# Antibody substitutions against argininosuccinate lyase 2

The target was argininosuccinate lyase 2 (argH2) from Mesorhizobium japonicum.

Target sequence: ATELQRHSIPIPETWLATSIRDVENILAHGTLPVVVKPVSGSGSSGVRLCDSAAAAIAGFNSAKSVLQDQVDLPSPDILIQQYVEGKEYSAEIIAYDGKLHCLGILAKHKGPPPCFVEVGHDFPAPLLEPSLQELASFASGAVSALGLEFGPAHVEFVITESGPVIIEVNPRLAGGMIPVMLSHALGTSILDMVIRLYA

Starting antibody Fv, with each chain numbered sequentially: VH: QITLKESGPTLVKPTQTLTLTCTVSGFSLGSWGMHWIRQPPGKALEWLGVIASGGSTYYNAAFMSRLTITKDNSKNQVVLTMNNMDPVDTATYYCARKKWLVGYFDYWGQGTLVTVSS VL: DIQMTQSPSSLSASVGDRVTITCKASQDIRNYVAWYQQKPGKAPKLLIYDASRLETGVPDRFSGSGYGTDFTFTISSLQPEDIATYFCQQYRNIPWTFGQGTKLEIK

Predicted complex (target, then binder):
Amino acid sequence: ATELQRHSIPIPETWLATSIRDVENILAHGTLPVVVKPVSGSGSSGVRLCDSAAAAIAGFNSAKSVLQDQVDLPSPDILIQQYVEGKEYSAEIIAYDGKLHCLGILAKHKGPPPCFVEVGHDFPAPLLEPSLQELASFASGAVSALGLEFGPAHVEFVITESGPVIIEVNPRLAGGMIPVMLSHALGTSILDMVIRLYA
Amino acid sequence: QITLKESGPTLVKPTQTLTLTCTVSGFSLGSWGMHWIRQPPGKALEWLGVIASGGSTYYNAAFMSRLTITKDNSKNQVVLTMNNMDPVDTATYYCARKKWLVGYFDYWGQGTLVTVSS
Amino acid sequence: DIQMTQSPSSLSASVGDRVTITCKASQDIRNYVAWYQQKPGKAPKLLIYDASRLETGVPDRFSGSGYGTDFTFTISSLQPEDIATYFCQQYRNIPWTFGQGTKLEIK
Repeated sequence: ATELQRHSIPIPETWLATSIRDVENILAHGTLPVVVKPVSGSGSSGVRLCDSAAAAIAGFNSAKSVLQDQVDLPSPDILIQQYVEGKEYSAEIIAYDGKLHCLGILAKHKGPPPCFVEVGHDFPAPLLEPSLQELASFASGAVSALGLEFGPAHVEFVITESGPVIIEVNPRLAGGMIPVMLSHALGTSILDMVIRLYA
Repeated sequence: QITLKESGPTLVKPTQTLTLTCTVSGFSLGSWGMHWIRQPPGKALEWLGVIASGGSTYYNAAFMSRLTITKDNSKNQVVLTMNNMDPVDTATYYCARKKWLVGYFDYWGQGTLVTVSS
Repeated sequence: DIQMTQSPSSLSASVGDRVTITCKASQDIRNYVAWYQQKPGKAPKLLIYDASRLETGVPDRFSGSGYGTDFTFTISSLQPEDIATYFCQQYRNIPWTFGQGTKLEIK
């Protein structure tokens, strides 16, 4: 996040909360609506859009419950993140030999708020080619700003009326069915390509 | 407030290289691509090319042999370089910002007239 | 490249008149058309996008229509401040291309 800010790449404001008091202090900045989610977790488990202080406190307690089911953590951390509205996309990027290769742009489909359950992906995103190139350039710029020189990267971002915002950059293959979808659509194994990079 | 401003020489001799700078404010070049468009006197606008937010460049094939677009995000500057100028290249040169995911331009610089003559 | 042919090349009308300008694409561009106003010595200003949608802050006397290859731009009641050159742009394919413009004058 900080490295993206140094390169003037927009990211949503994010805070760490360990107690309800932390939630209340964060909301004193007038940052509603927010997304409340566990620090660690899979998919959209425990993720909630909150448009009030009461909803944010309920979301905190719900996300804390999700984390407590996993490991004996004395005070599991909860992320509170500025809500960013817009069309969501992801990019699968391979970095090697000082070059970035965007394998594809996917449009994400999510269930209704407040929980945002992922319901599907489209590959390629249903956009004109210049728009796909535009999205790929933005995502590649974010990976470059983080200094990723080798390996796969999964980039999640949102296109808002004010421009693009990076949600996540993960130095790994995408989860779920995305690698399978890309391998099928491209006619080659994405996993095999990644293994060859590390060989 | 979003602003774009072109600067550079207004007179160039034939065969010389034109260098124009677009200075922007109110938005990040890491988040927005920057386009160059020119208008010969009394003629239609011509799209020259773009440097995308991530640094990739795309040029109109009619100009690509002579055209280079570069940028410096920290200086908020995009630079157009066009080699081997000819009197037919006399035009007003604009930088422009395109809305994401579409192909039309909502912010334009005021333009700078470049005259190419001996 | 997709050519945009605009007509008329110039037009003279009175305040209050309805003004119509047409733009024809050399191939199907669906609704990927924008219309711009350019006053003398000034940069273009976006008025219409997606053939018929009004940009924010643009008066509703401006409108557009069309799909495919034939597009129309209309000023429903001409005002003195509408003196300008108007032109279309296609954004279906790169390179993006522009009409030659219609110079609008008031009698």

Nothing was measured here: the structures and outcomes were all computed predictions.

## Heavy-chain loops and light CDR3

The first candidate changed heavy serine 31 to tryptophan and heavy tryptophan 100 to leucine. Had the pair been adopted, the starting design would have remained by far the better predicted binder. Heavy Ser31 had rested against target Pro10 and Pro164, while heavy Trp100 had covered target Glu134, Leu135, Phe138, Ile159 and Pro164. The altered antibody could not be placed reliably. Crowding at one position or reshaping at the other could have been responsible, and the start remained the working design.

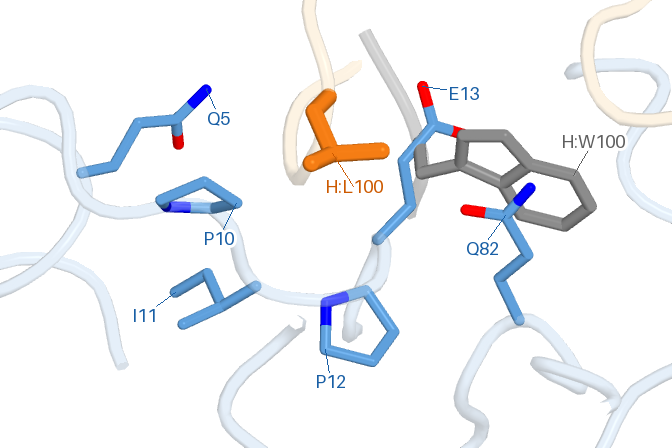
Heavy tryptophan 100 (gray) to leucine (orange), with the old binder laid onto the new pose and target residues including Pro10, Ile11 and Pro12 in blue. Only one of the repeated predictions is pictured each time, with dashes for its possible hydrogen bonds; the text counts only contacts that most of the models share.

Next came heavy serine 28 to glutamine with light tryptophan 96 to phenylalanine. In their presence, predicted binding appeared diminished, and neither was kept. Heavy Ser28 had hydrogen-bonded to the backbone of target Ser8, a residue the longer glutamine only grazed. Light Phe96 lay against target Pro130 as the tryptophan had, and heavy Lys98 gained packing against target Glu134. This pair alone could not show which substitution was costly.

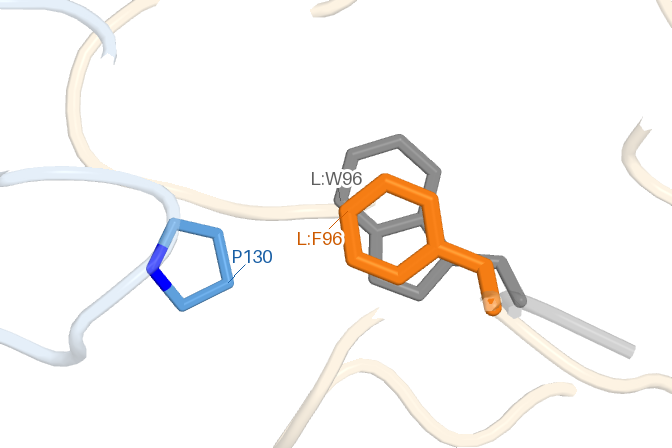
Light tryptophan 96 to phenylalanine, beside target Pro130.

Heavy serine 28 to histidine and light tryptophan 96 to phenylalanine, when placed in the working design, left predicted binding about where it was. Light Phe96 again met target Pro130. Heavy His28 found no lasting contact, and heavy Leu101 lost its backbone hydrogen bond to target Ser131. Since both candidates contained the phenylalanine and lacked the serine's hydrogen bond, the previous setback probably involved the glutamine itself, though the contacts did not show how. This pair was also set aside.

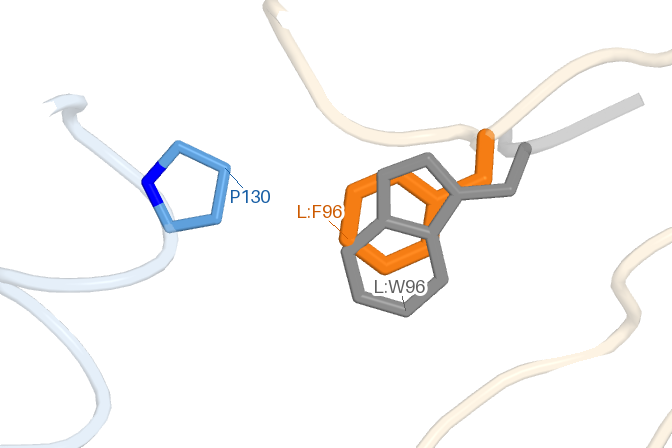
Light tryptophan 96 to phenylalanine in this candidate, with target Pro130.

When light isoleucine 94 to leucine and light tryptophan 96 to tyrosine were modeled together, the complex was slightly stabilized, and both entered the working design. The two original side chains had leaned on target Pro130. Leucine maintained that contact, while the smaller tyrosine ring only brushed it. The pair may have fitted around the nonpolar proline ring a little more comfortably, but neither could be credited alone.

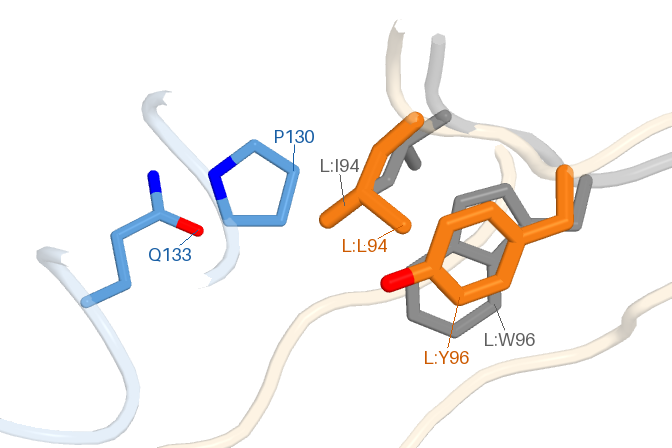
Light isoleucine 94 to leucine and light tryptophan 96 to tyrosine, with target Pro130 and Gln133.

## Around the target helix

The form carrying only the further substitution of heavy tryptophan 100 to leucine was predicted to grip the target far less tightly, and was dropped. The broad indole had spanned a largely hydrophobic patch including target Leu135, Phe138 and Ile159; with leucine, no dependable binding arrangement emerged. A branched side chain may have suited that patch poorly, and this substitution could have sufficed to explain the first candidate's result.

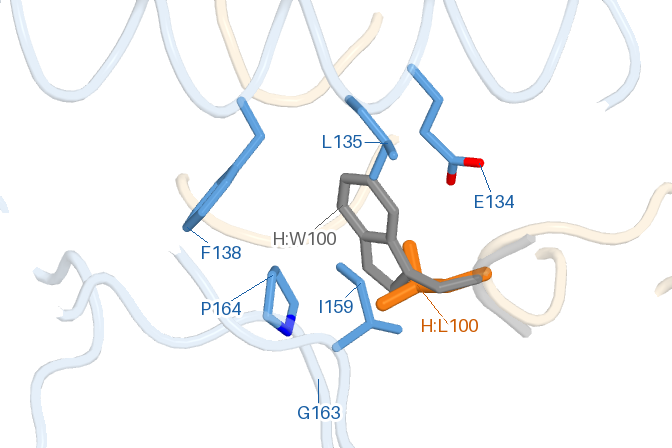
Heavy tryptophan 100 to leucine, with target Glu134, Leu135, Phe138, Ile159 and Pro164.

The computed effect of heavy glycine 54 to serine on binding was strongly negative, so glycine stayed. Its backbone had hydrogen-bonded to Ser137 on the target helix, whereas the serine variant had no convincing placement. Glycine allows close approaches and backbone angles that other residues resist, and this part of heavy CDR2 may have needed either.

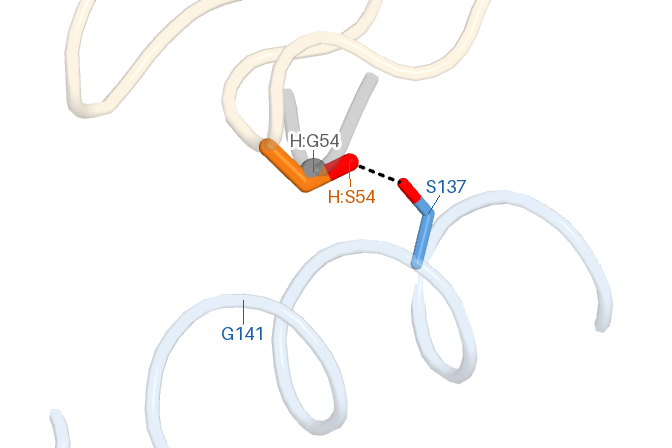
Heavy glycine 54 to serine, near target Ser137 and Gly141.

If light arginine 92 was changed to leucine, the working design was predicted to be outperformed, so the substitution was carried forward. Both side chains made only glancing contact with target Leu128 and Pro130, leaving the gain unexplained by contacts. Plausibly, a hydrophobic residue suited those nonpolar neighbors better than a charged one that needed to stay hydrated.

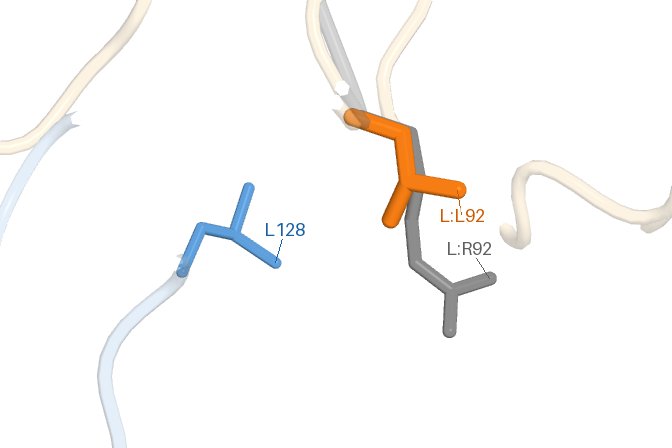
Light arginine 92 to leucine, beside target Leu128.

With heavy lysine 99 changed to leucine, predicted binding appeared greatly diminished, and the lysine was retained. It had made no consistent contact with the target, yet without it the antibody's position became uncertain. Direct contacts could not account for this; the lysine may have helped shape heavy CDR3, where its immediate neighbors did engage the target.

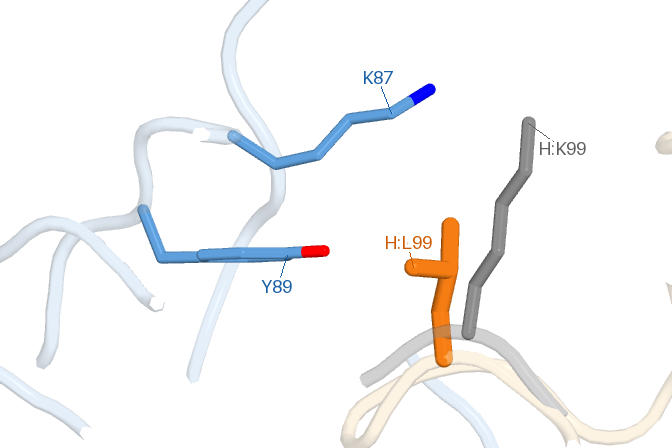
Heavy lysine 99 to leucine, with the old binder laid onto the new pose near target Lys87 and Tyr89.

Heavy lysine 98 to methionine, when introduced into the working design, shifted predicted binding very unfavorably and was not kept. The lysine had formed a salt bridge with target Glu134, and the methionine variant yielded no trustworthy complex. Because methionine preserves much of lysine's length without its charge, the charge pairing was probably what mattered.

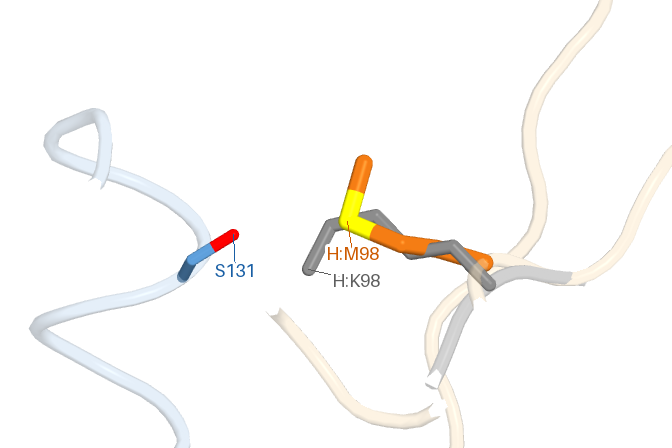
Heavy lysine 98 to methionine, with the old binder laid onto the new pose near target Ser131.

## Heavy CDR1

When heavy glycine 30 to phenylalanine was modeled, the stability of the complex was essentially unaffected. Glycine had just reached target Phe138, whereas the new ring lay against target His7 and Ile9. Backbone hydrogen bonds appeared from heavy Gly54 to the backbone of target Ser137 and from heavy Leu101 to target Glu134, but heavy Ser31 lost its packing against target Pro10. Gains and losses may have canceled, and the working design kept glycine.

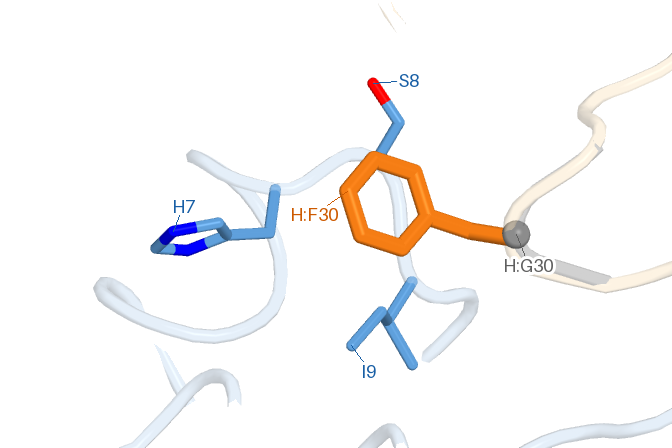
Heavy glycine 30 to phenylalanine, with target His7, Ser8 and Ile9.

## Heavy CDR2 and CDR3

The form with heavy alanine 52 changed to tryptophan was predicted to grip the target more tightly, and became the working design. Alanine had scarcely reached target Ser137. Tryptophan lay along target Gln133, Glu134 and Ser137 and hydrogen-bonded to that glutamine, suggesting that a broad ring with a hydrogen-bond donor suited this polar helix face. Heavy Ser56 also gained a hydrogen bond to target Ser137, as did the heavy Leu101 backbone to target Glu134. These gains apparently outweighed lost packing between heavy Tyr58 and target Gln133, and between heavy Leu101 and target Leu127.

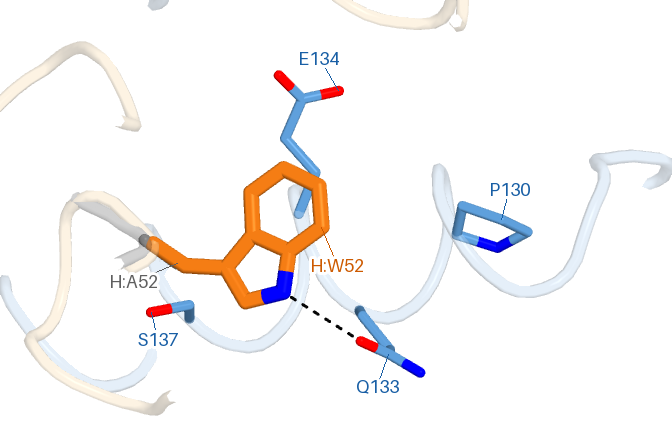
Heavy alanine 52 to tryptophan, with target Pro130, Gln133, Glu134 and Ser137.

The predicted effect of heavy tryptophan 100 to alanine on binding was roughly neutral, and tryptophan stayed. In place of the ring's extensive packing, alanine only skimmed target Glu134 and Ile159. Meanwhile, heavy Gly54 gained a hydrogen bond to the target Ser137 backbone, heavy Tyr58 returned to target Gln133, and heavy Leu101 settled against target Ser131. Lost bulk alone therefore could not explain both this result and the leucine one. Leucine's shape may have been awkward, or the newly added heavy Trp52 may have made the position more forgiving.

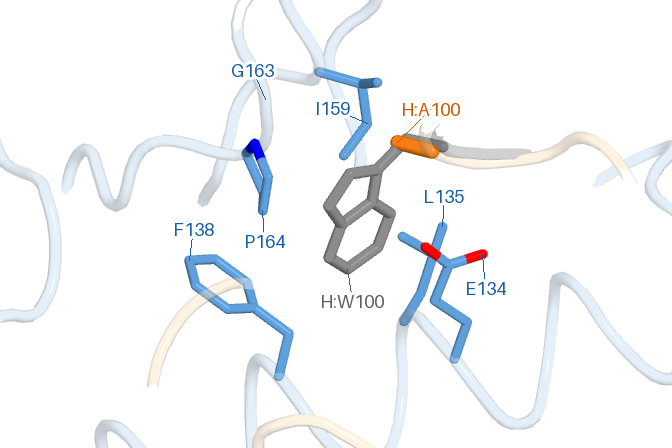
Heavy tryptophan 100 to alanine, with target Glu134, Leu135, Phe138, Ile159 and Pro164.

Had heavy tryptophan 52 to serine gone ahead, the working design would have been much the better predicted binder, so it stood unchanged. Serine hydrogen-bonded to target Ser137 but gave up the ring's packing and its bond to target Gln133. The accompanying hydrogen bonds of heavy Ser56 and Leu101 disappeared, as did the packing of light Tyr96 against target Pro130. Heavy Tyr58 and Leu101 recovered their contacts with target Gln133 and Leu127, respectively. Like alanine, serine seemed too small to cover this face of the helix.

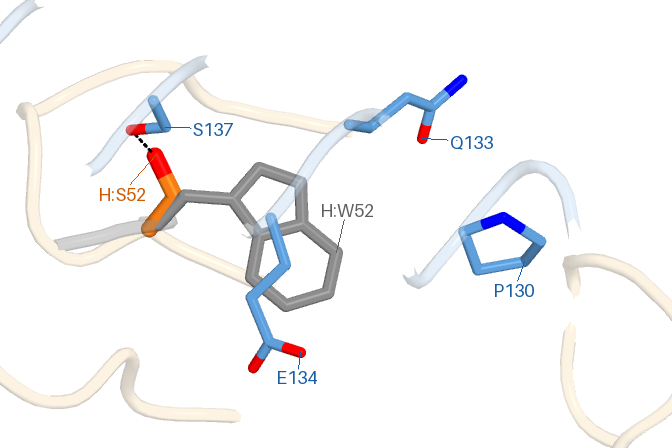
Heavy tryptophan 52 to serine, with target Pro130, Gln133, Glu134 and Ser137.

With heavy valine 102 changed to phenylalanine, predicted binding appeared largely unaffected, and valine was retained. Either residue merely brushed target Ser131, so the larger ring apparently found little to engage. Elsewhere, heavy Trp52 picked up target Pro130 and heavy Leu101 regained target Leu127, while heavy Trp32 lost its packing against target Ser162.

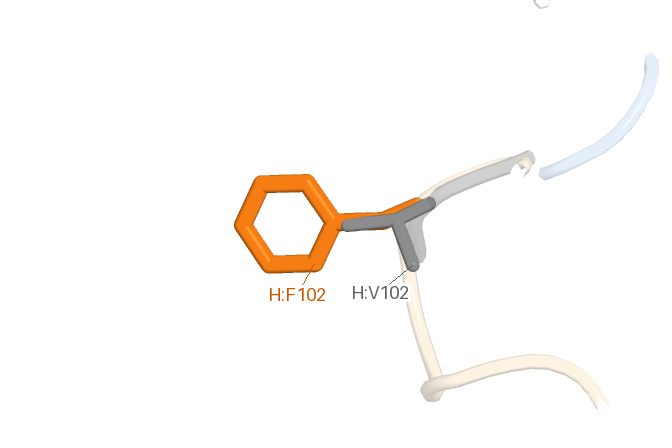
Heavy valine 102 to phenylalanine, with no target residue near enough to be drawn.

## The whole interface

The best design carried light isoleucine 94 to leucine, light tryptophan 96 to tyrosine, light arginine 92 to leucine and heavy alanine 52 to tryptophan. It was predicted to bind far better than the start, with moderate confidence in the modeled interface.

Final sequence: VH: QITLKESGPTLVKPTQTLTLTCTVSGFSLGSWGMHWIRQPPGKALEWLGVIWSGGSTYYNAAFMSRLTITKDNSKNQVVLTMNNMDPVDTATYYCARKKWLVGYFDYWGQGTLVTVSS VL: DIQMTQSPSSLSASVGDRVTITCKASQDIRNYVAWYQQKPGKAPKLLIYDASRLETGVPDRFSGSGYGTDFTFTISSLQPEDIATYFCQQYLNLPYTFGQGTKLEIK

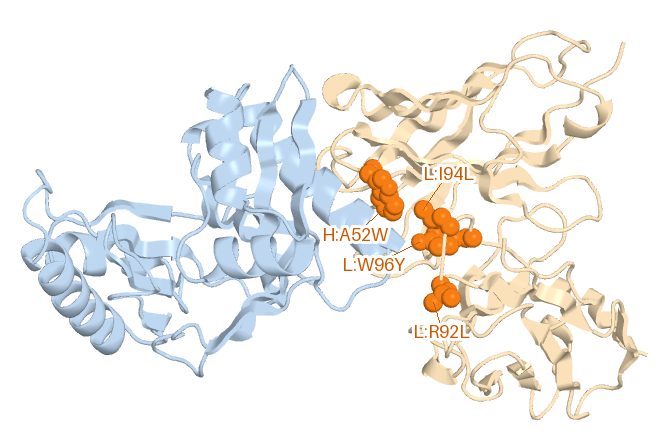
The final complex, with the target pale blue, the binder pale orange and side chains differing from the start as orange spheres.

The predictions favored a binder built around the target helix from Pro130 to Phe138. Along its polar face, they favored a large, hydrogen-bonding aromatic at heavy 52, glycine at heavy 54 beside target Ser137, and a positive charge at heavy 98 opposite target Glu134. Near target Leu128 and Pro130, they favored uncharged packing residues, supplied by light Tyr32, Leu92, Leu94 and Tyr96. Heavy Trp100 and Leu101 covered the hydrophobic patch around target Leu135 and Ile159, although alanine was tolerated at heavy 100 with heavy Trp52 present.

Added aromatic bulk at heavy 30 or 102 brought no predicted benefit. The heavy-chain residues the predictions most clearly disfavored were serine at 52 or 54, methionine at 98, and leucine at 99 or 100.